Client: The target is L-threonylcarbamoyladenylate synthase from Flavobacteriales, possibly a single domain of it, and the binder is a nanobody.

Target sequence: MYENNNINVFCDCLEDGKTLLYPTDTIWGLGCDSTNQTAVKKIYSIKKRDLSKPLIALVADKEMLVQYVEALPKNIDNLLVTDQPTTIIYPIGKGLSKGVIAHNGSVAIRIPAAGFALDLVKSFGKPIVSTSANISDAPIPESFDEIDPHILAQVDEVVPLNKEKVASIPSQVLQIMPDGSVKQLR

Starting nanobody: QVQLQESGGGLVQPGGSLRLSCAASGRTLSGFNVSWFRQAPGKEREFVAVARRVVGTTFYADSVQGRFTVSRDDAKNTVYLQMNSLKPEDTAVYYCAIKDPAKEEAGFDYWGQGTQVTVSS

Predicted complex (target, then binder):
Amino acid sequence: MYENNNINVFCDCLEDGKTLLYPTDTIWGLGCDSTNQTAVKKIYSIKKRDLSKPLIALVADKEMLVQYVEALPKNIDNLLVTDQPTTIIYPIGKGLSKGVIAHNGSVAIRIPAAGFALDLVKSFGKPIVSTSANISDAPIPESFDEIDPHILAQVDEVVPLNKEKVASIPSQVLQIMPDGSVKQLR
Amino acid sequence: QVQLQESGGGLVQPGGSLRLSCAASGRTLSGFNVSWFRQAPGKEREFVAVARRVVGTTFYADSVQGRFTVSRDDAKNTVYLQMNSLKPEDTAVYYCAIKDPAKEEAGFDYWGQGTQVTVSS
């Protein structure tokens, strides 16, 4: 049985540039410190992911968010208040590794609603990569039991919580266009 | 550099037990996760188990869950795979492997030579 103090252990792992498999409010996330270029490259290698496909980052709140995007749209508070998981693509990101910041300068960021992922990013104090735990082009696992054992063998650490949970909340992706308008992509 | 050597394989009857050892030299295992893989003739190498170092969590492939146990003895610089309730389908060459967490390339950086396990009456 694992002790309830494990957040600090996982923060130390992230600070050391390690990759982590952890539960989120949607699916299990494969992640690392978003500001650590070496760690981000490890994620791409594990997934065999095309470098042109950006990774999503988690932040704890609006205060953290504003540190990593150039500007927020006027209606940002309305976009952030939602009852479903929402990833927002901002036109210009900053202070994050290549791969988290896309070739065109944009960045995809989500604030977890609650749970371990929120507590982790709050405690870590920097954005954490969150991508699906699959080899590129393979089906996205909706539960821990669906995760490819090769992913489990490659990742540096696994959070031993919520292994029985199946993803049940649909997620959406919103894009903030350069003119400030919002386009729903999913 | 680290060199890995498996031992403890052999012929065993169905339902029997074996304990494999993965001994390391050149570097200590204390900073590494150690994984076990196996490869049956004509099949792809498949994951069996991993012993993580920092959190101490273990993970097992579904096919061995509840029958195999991985453990570490850092004083002997060795990781063990205890295999109980063996079945003919467990017949394979068993390998231990480690991934250097400092390296960016996926895959395993150091492998042992393998030890044969044969489950047959």

What is the site like?

Consultant: It includes helical patches at V9 and F10, from T38 to I46 and from F144 to Q154, plus a loop from V155 to K163. Numbering is sequential along each chain, without an antibody scheme. All structures and binding effects here are computed predictions, not laboratory measurements.

Client: Each step is compared with the parent, the best design so far. What does N to W at position 33, in the binder's CDR1, do?

Consultant: It is predicted to bind much worse. N33 hydrogen bonds to the backbone of target D156, whereas tryptophan yields no reliable pose. Its large ring probably cannot fit where the small amide sits.

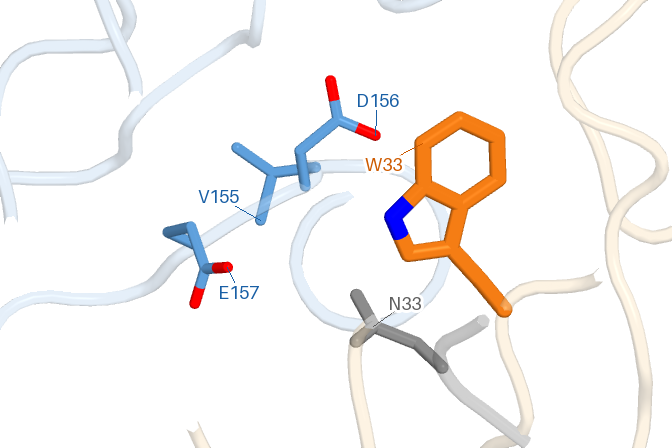
N to W at position 33 beside V155, D156 and E157, with the old side chain gray, the new one orange and target residues blue. The close-ups each come from a single predicted structure, whose polar contacts are dashed; only those that persist from model to model count as bonds in the text.

Client: And T to D at position 57, in CDR2?

Consultant: That is predicted to be neutral, so the parent stays. Threonine grazes target V158, and aspartate grazes K163. Elsewhere, binder V50 gains packing on A153 and R53 a salt bridge to E157, while N33 and A106 lose their hydrogen bonds. These changes may cancel.

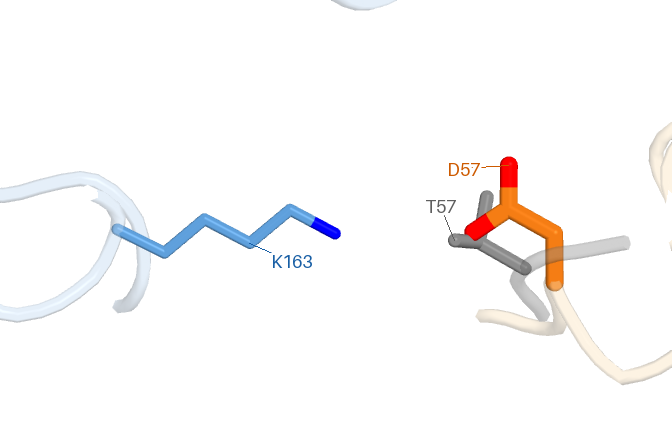
T to D at position 57 near target K163, with the old binder laid onto the new pose.

Client: What about A to L at position 106, in CDR3?

Consultant: The modelled interface deteriorates sharply. Alanine rests against target S45 and I46, and its backbone hydrogen bonds to S45. Leucine gives no dependable pose, suggesting too little room.

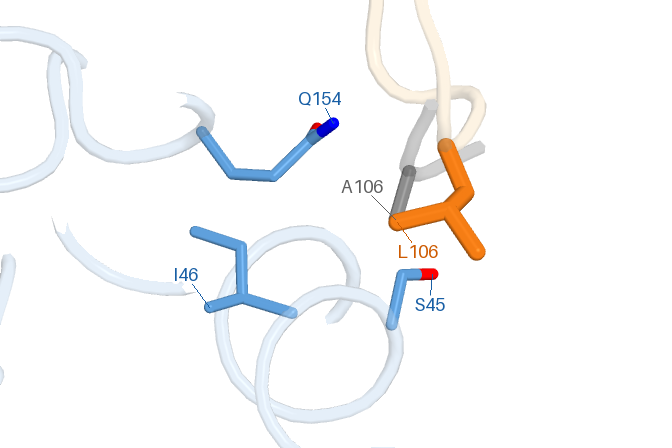
A to L at position 106 beside target S45, I46 and Q154.

Client: Suppose N to L at position 33 comes with E to D at position 104?

Consultant: The pair scores far below the parent, with no convincing pose. Leucine cannot make the amide's bond to target D156. Aspartate may be too short to copy E104, which hydrogen bonds to target T38 and lies against K41. Either could be responsible.

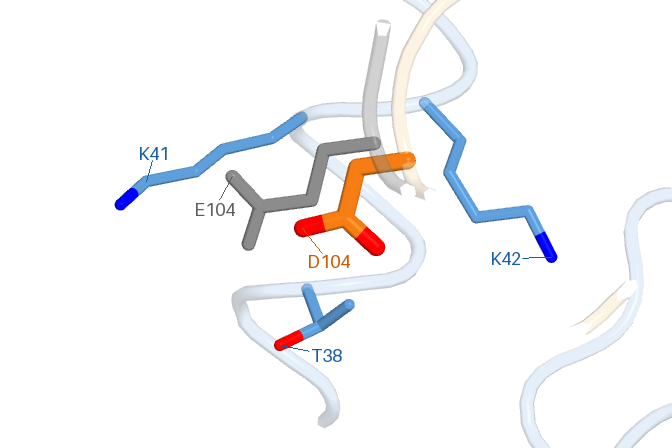
E to D at position 104 near target T38, K41 and K42, with the variant laid onto the earlier pose.

Client: How does G to Y at position 107 fare?

Consultant: It is predicted to be strongly deleterious. The glycine backbone hydrogen bonds to target Q154, but the tyrosine variant cannot be placed with confidence. That close approach may require having no side chain.

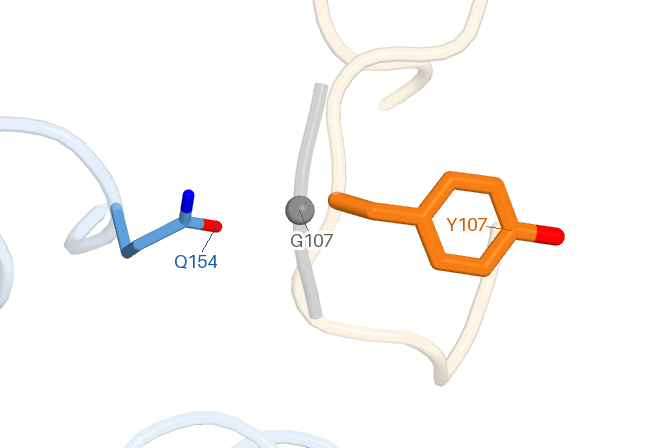
G to Y at position 107 beside target Q154.

Client: In CDR2, what about R to H at position 52?

Consultant: This is predicted to bind better and becomes the parent. Histidine keeps arginine's hydrogen bond to the backbone of target L152, and its packing extends from V158 to V155 and E157. A compact ring seems to suit this loop better than a long, flexible chain.

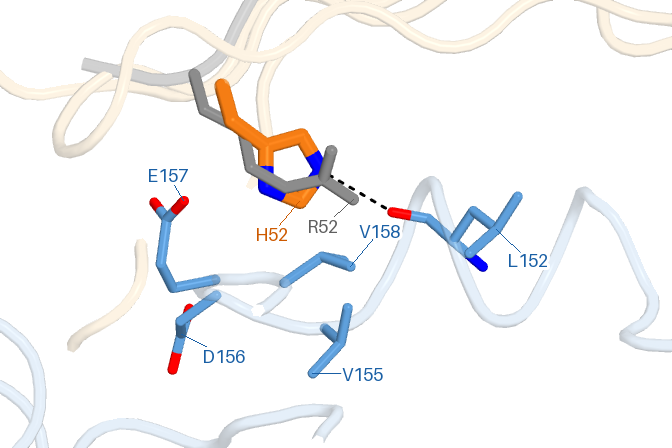
R to H at position 52 among target L152 and V155 through V158.

Client: With H52 in place, what does A to E at position 106 do?

Consultant: It scores below the parent. Glutamate keeps the S45 contacts and forms a salt bridge with target K48, but loses the packing on I46. The charge pair apparently does not make up for alanine's fit.

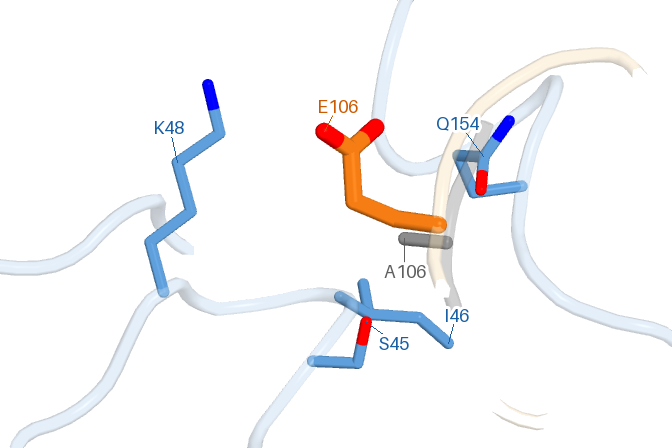
A to E at position 106 near target S45, I46 and K48.

Client: And A to G at position 106?

Consultant: Predicted binding is worse. Glycine only brushes target S45 and Q154, losing the hydrogen bond and the packing. Alanine's methyl probably both fills space and steadies the backbone.

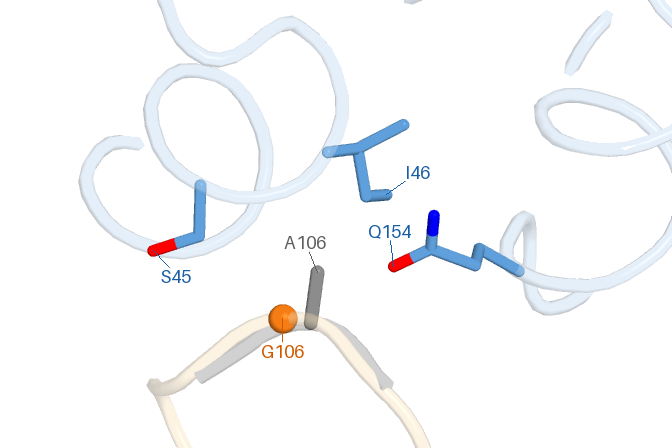
A to G at position 106 beside target S45, I46 and Q154.

Client: What happens with H to R at position 52 plus E to G at position 105?

Consultant: The modelled interface deteriorates severely, leaving no trustworthy pose. Arginine undoes the earlier gain, but the starting design docks with it, so suspicion falls on glycine. E105 hardly meets target S45, so its contacts explain little; glycine may loosen CDR3.

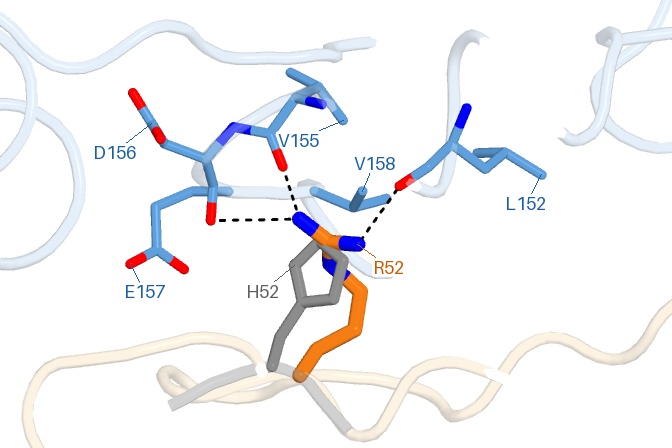
H to R at position 52 among target L152 and V155 through V158.

Client: What about S to G at position 35?

Consultant: It is predicted to bind far worse, with no reliable pose. Serine makes only glancing contact with target A153, which does not explain so large an effect. It may support the nanobody's own structure.

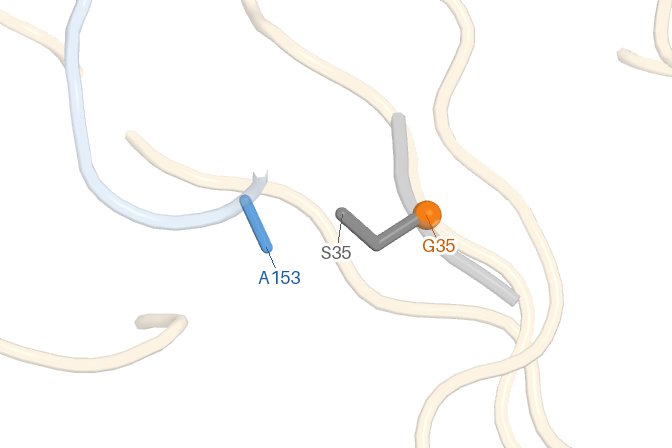
S to G at position 35 near target A153, with the variant laid onto the earlier pose.

Client: How about A to V at position 106?

Consultant: Valine scores far below the parent and gives no credible docking. Its branch close to the backbone probably crowds the space alanine fills against target S45 and I46.

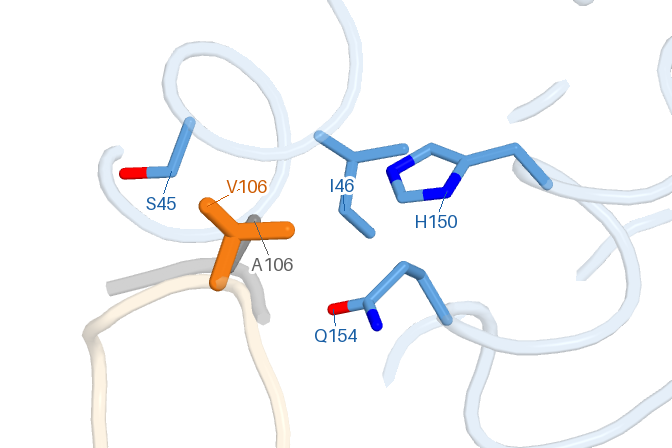
A to V at position 106 near target S45, I46, H150 and Q154.

Client: And R to Y at position 53, in CDR2?

Consultant: The substitution is predicted to be beneficial and is carried forward. Arginine sits near target K18, another positive charge. Tyrosine makes no consistent target contact, and binder V54 loses its packing on E157, so the gain plausibly comes from removing repulsion.

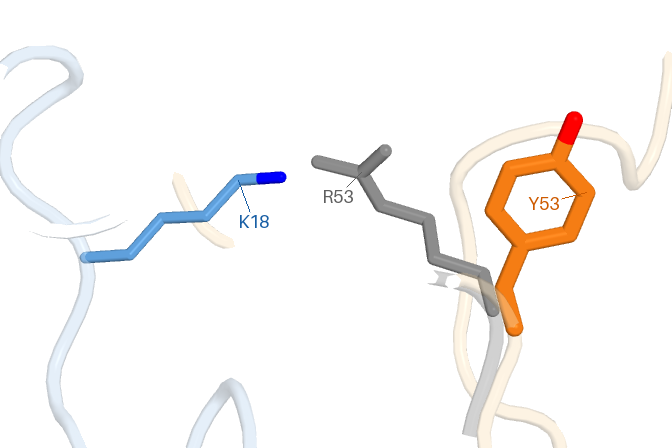
R to Y at position 53 near target K18.

Client: On the parent with H52 and Y53, what about V to L at position 55 with A to E at position 106?

Consultant: Together they are predicted to bind worse. Leucine retains valine's packing on target F10, E157 and P160 and reaches Y2. Glutamate keeps the S45 and I46 contacts and adds Q154. The contacts do not explain the decline, though glutamate's earlier result makes it the suspect.

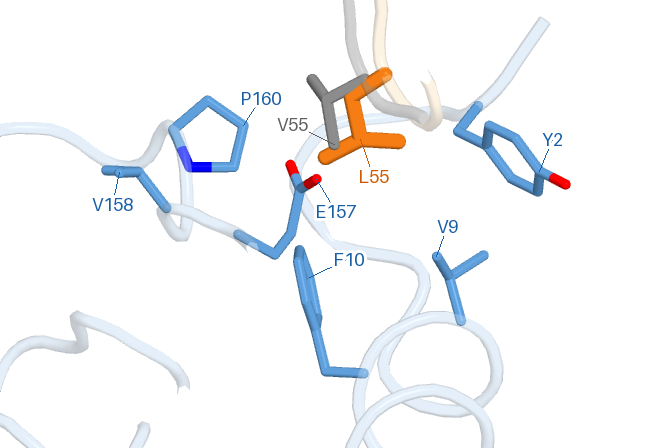
V to L at position 55 near target Y2, F10, E157 and P160.

Client: What does N to R at position 33 give?

Consultant: It is predicted to be highly deleterious, and no pose is dependable. Target D156 is acidic, but asparagine bonds to its backbone, so a short polar group likely matters more than an opposite charge.

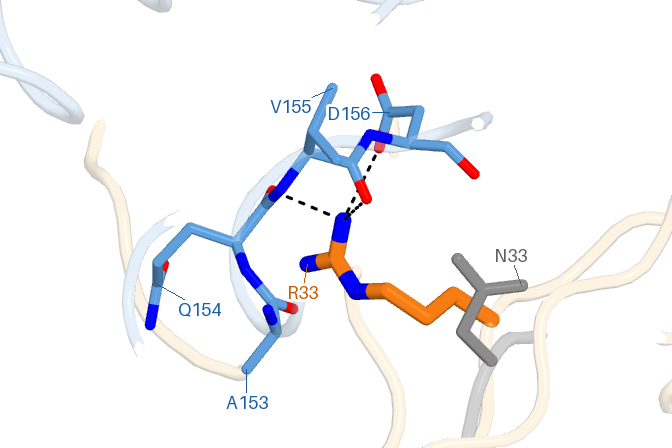
N to R at position 33 beside target A153 through D156.

Client: And A to E at position 106 alone, on this parent?

Consultant: The modelled interface deteriorates. Glutamate keeps the S45 contacts but trades packing on target I46 for Q154. This substitution alone could therefore account for the decline when paired with L55.

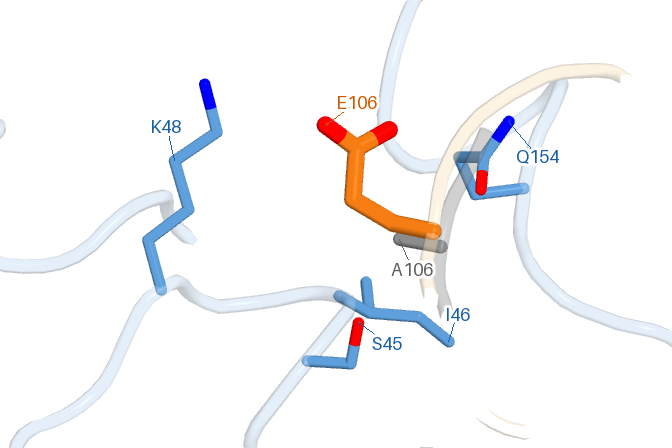
A to E at position 106 near target S45, I46, K48 and Q154.

Client: What about V to H at position 55 with P to R at position 101?

Consultant: That scores far below the parent. Histidine holds on to target F10 but loses E157 and P160. Arginine preserves proline's backbone hydrogen bond to target K42, yet presses a positive charge against K18. Both could contribute.

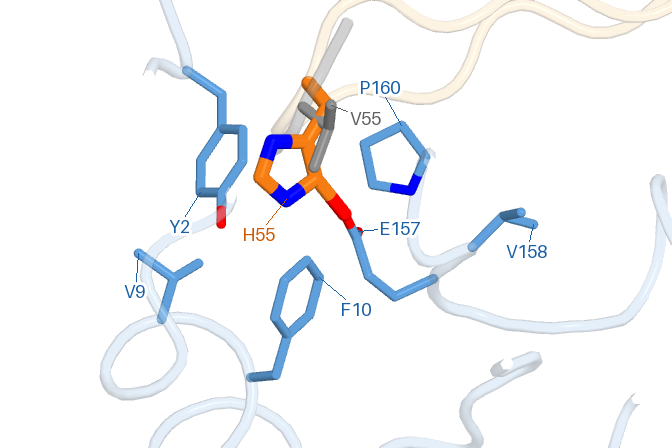
V to H at position 55 near target F10, E157 and P160.

Client: And T to Y at position 57 with P to M at position 101?

Consultant: Predicted binding is much worse. Tyrosine lies against target P160, which threonine only skims, and binder V54 regains E157. Methionine contacts K18 but loses the bond to K42. Proline's rigidity may help shape CDR3, although neither step replaces it alone.

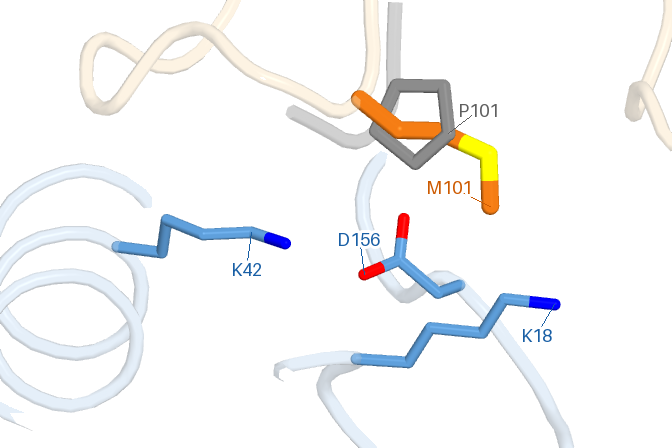
P to M at position 101 near target K18, K42 and D156.

Client: How does H to F at position 52 fare with V to L at position 55?

Consultant: The modelled interface improves, and both are kept. Phenylalanine gives up the hydrogen bond to target L152 but lies along V155, D156, E157 and V158. Leucine keeps F10 and P160 while losing E157, and binder F108 loses its packing on Q154. Broader ring packing may outweigh those losses, but neither substitution can be credited separately.

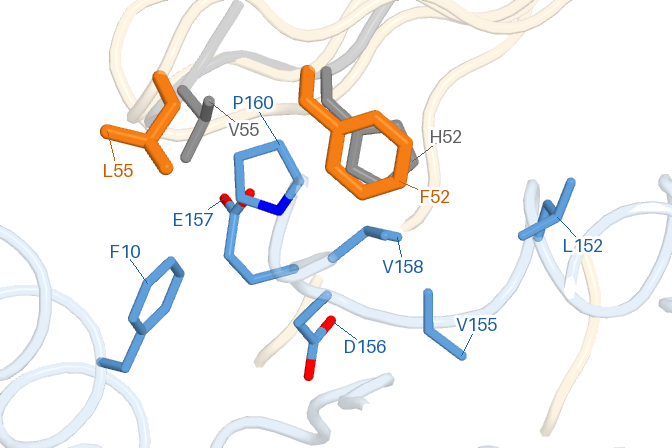
H to F at position 52 and V to L at position 55 near target F10, V155 through V158, and P160.

Client: Which design is best overall?

Consultant: That one, carrying F52, Y53 and L55. It is predicted to bind far better than the start, with a confidently modelled interface.

Final nanobody: QVQLQESGGGLVQPGGSLRLSCAASGRTLSGFNVSWFRQAPGKEREFVAVAFYVLGTTFYADSVQGRFTVSRDDAKNTVYLQMNSLKPEDTAVYYCAIKDPAKEEAGFDYWGQGTQVTVSS

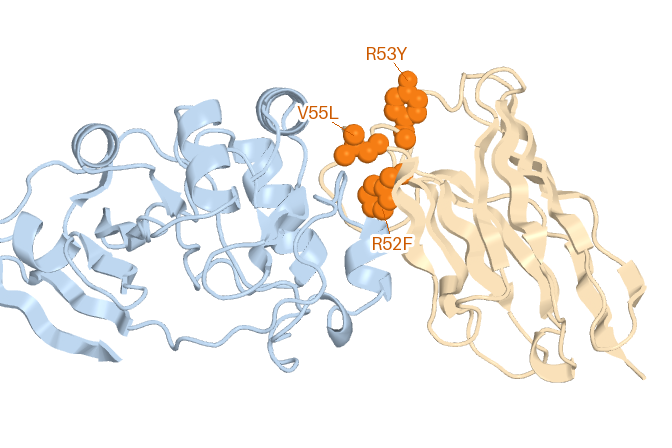
The final complex, with the target pale blue, the binder pale orange and side chains that differ from the start as orange spheres.

Client: So what does this target want from a binder?

Consultant: The predictions favor a ring at binder position 52 against the target's V155 to V158 stretch, an uncharged residue at 53 near K18, and an aliphatic side chain at 55 against F10 and P160. Binder F47, F59 and F108 supply further aromatic packing around target F144, P149 and A153, though no step varies them.

They also favor keeping the close polar contacts: binder N33 to the backbone of D156, and the backbones of A106 and G107 to S45 and Q154. P101 at target K42 and E104 at T38 look worth preserving, on evidence from paired substitutions only. Avoid bulk at 33, 106 and 107, glycine at 35, 106 and probably 105, and positive charge near target K18.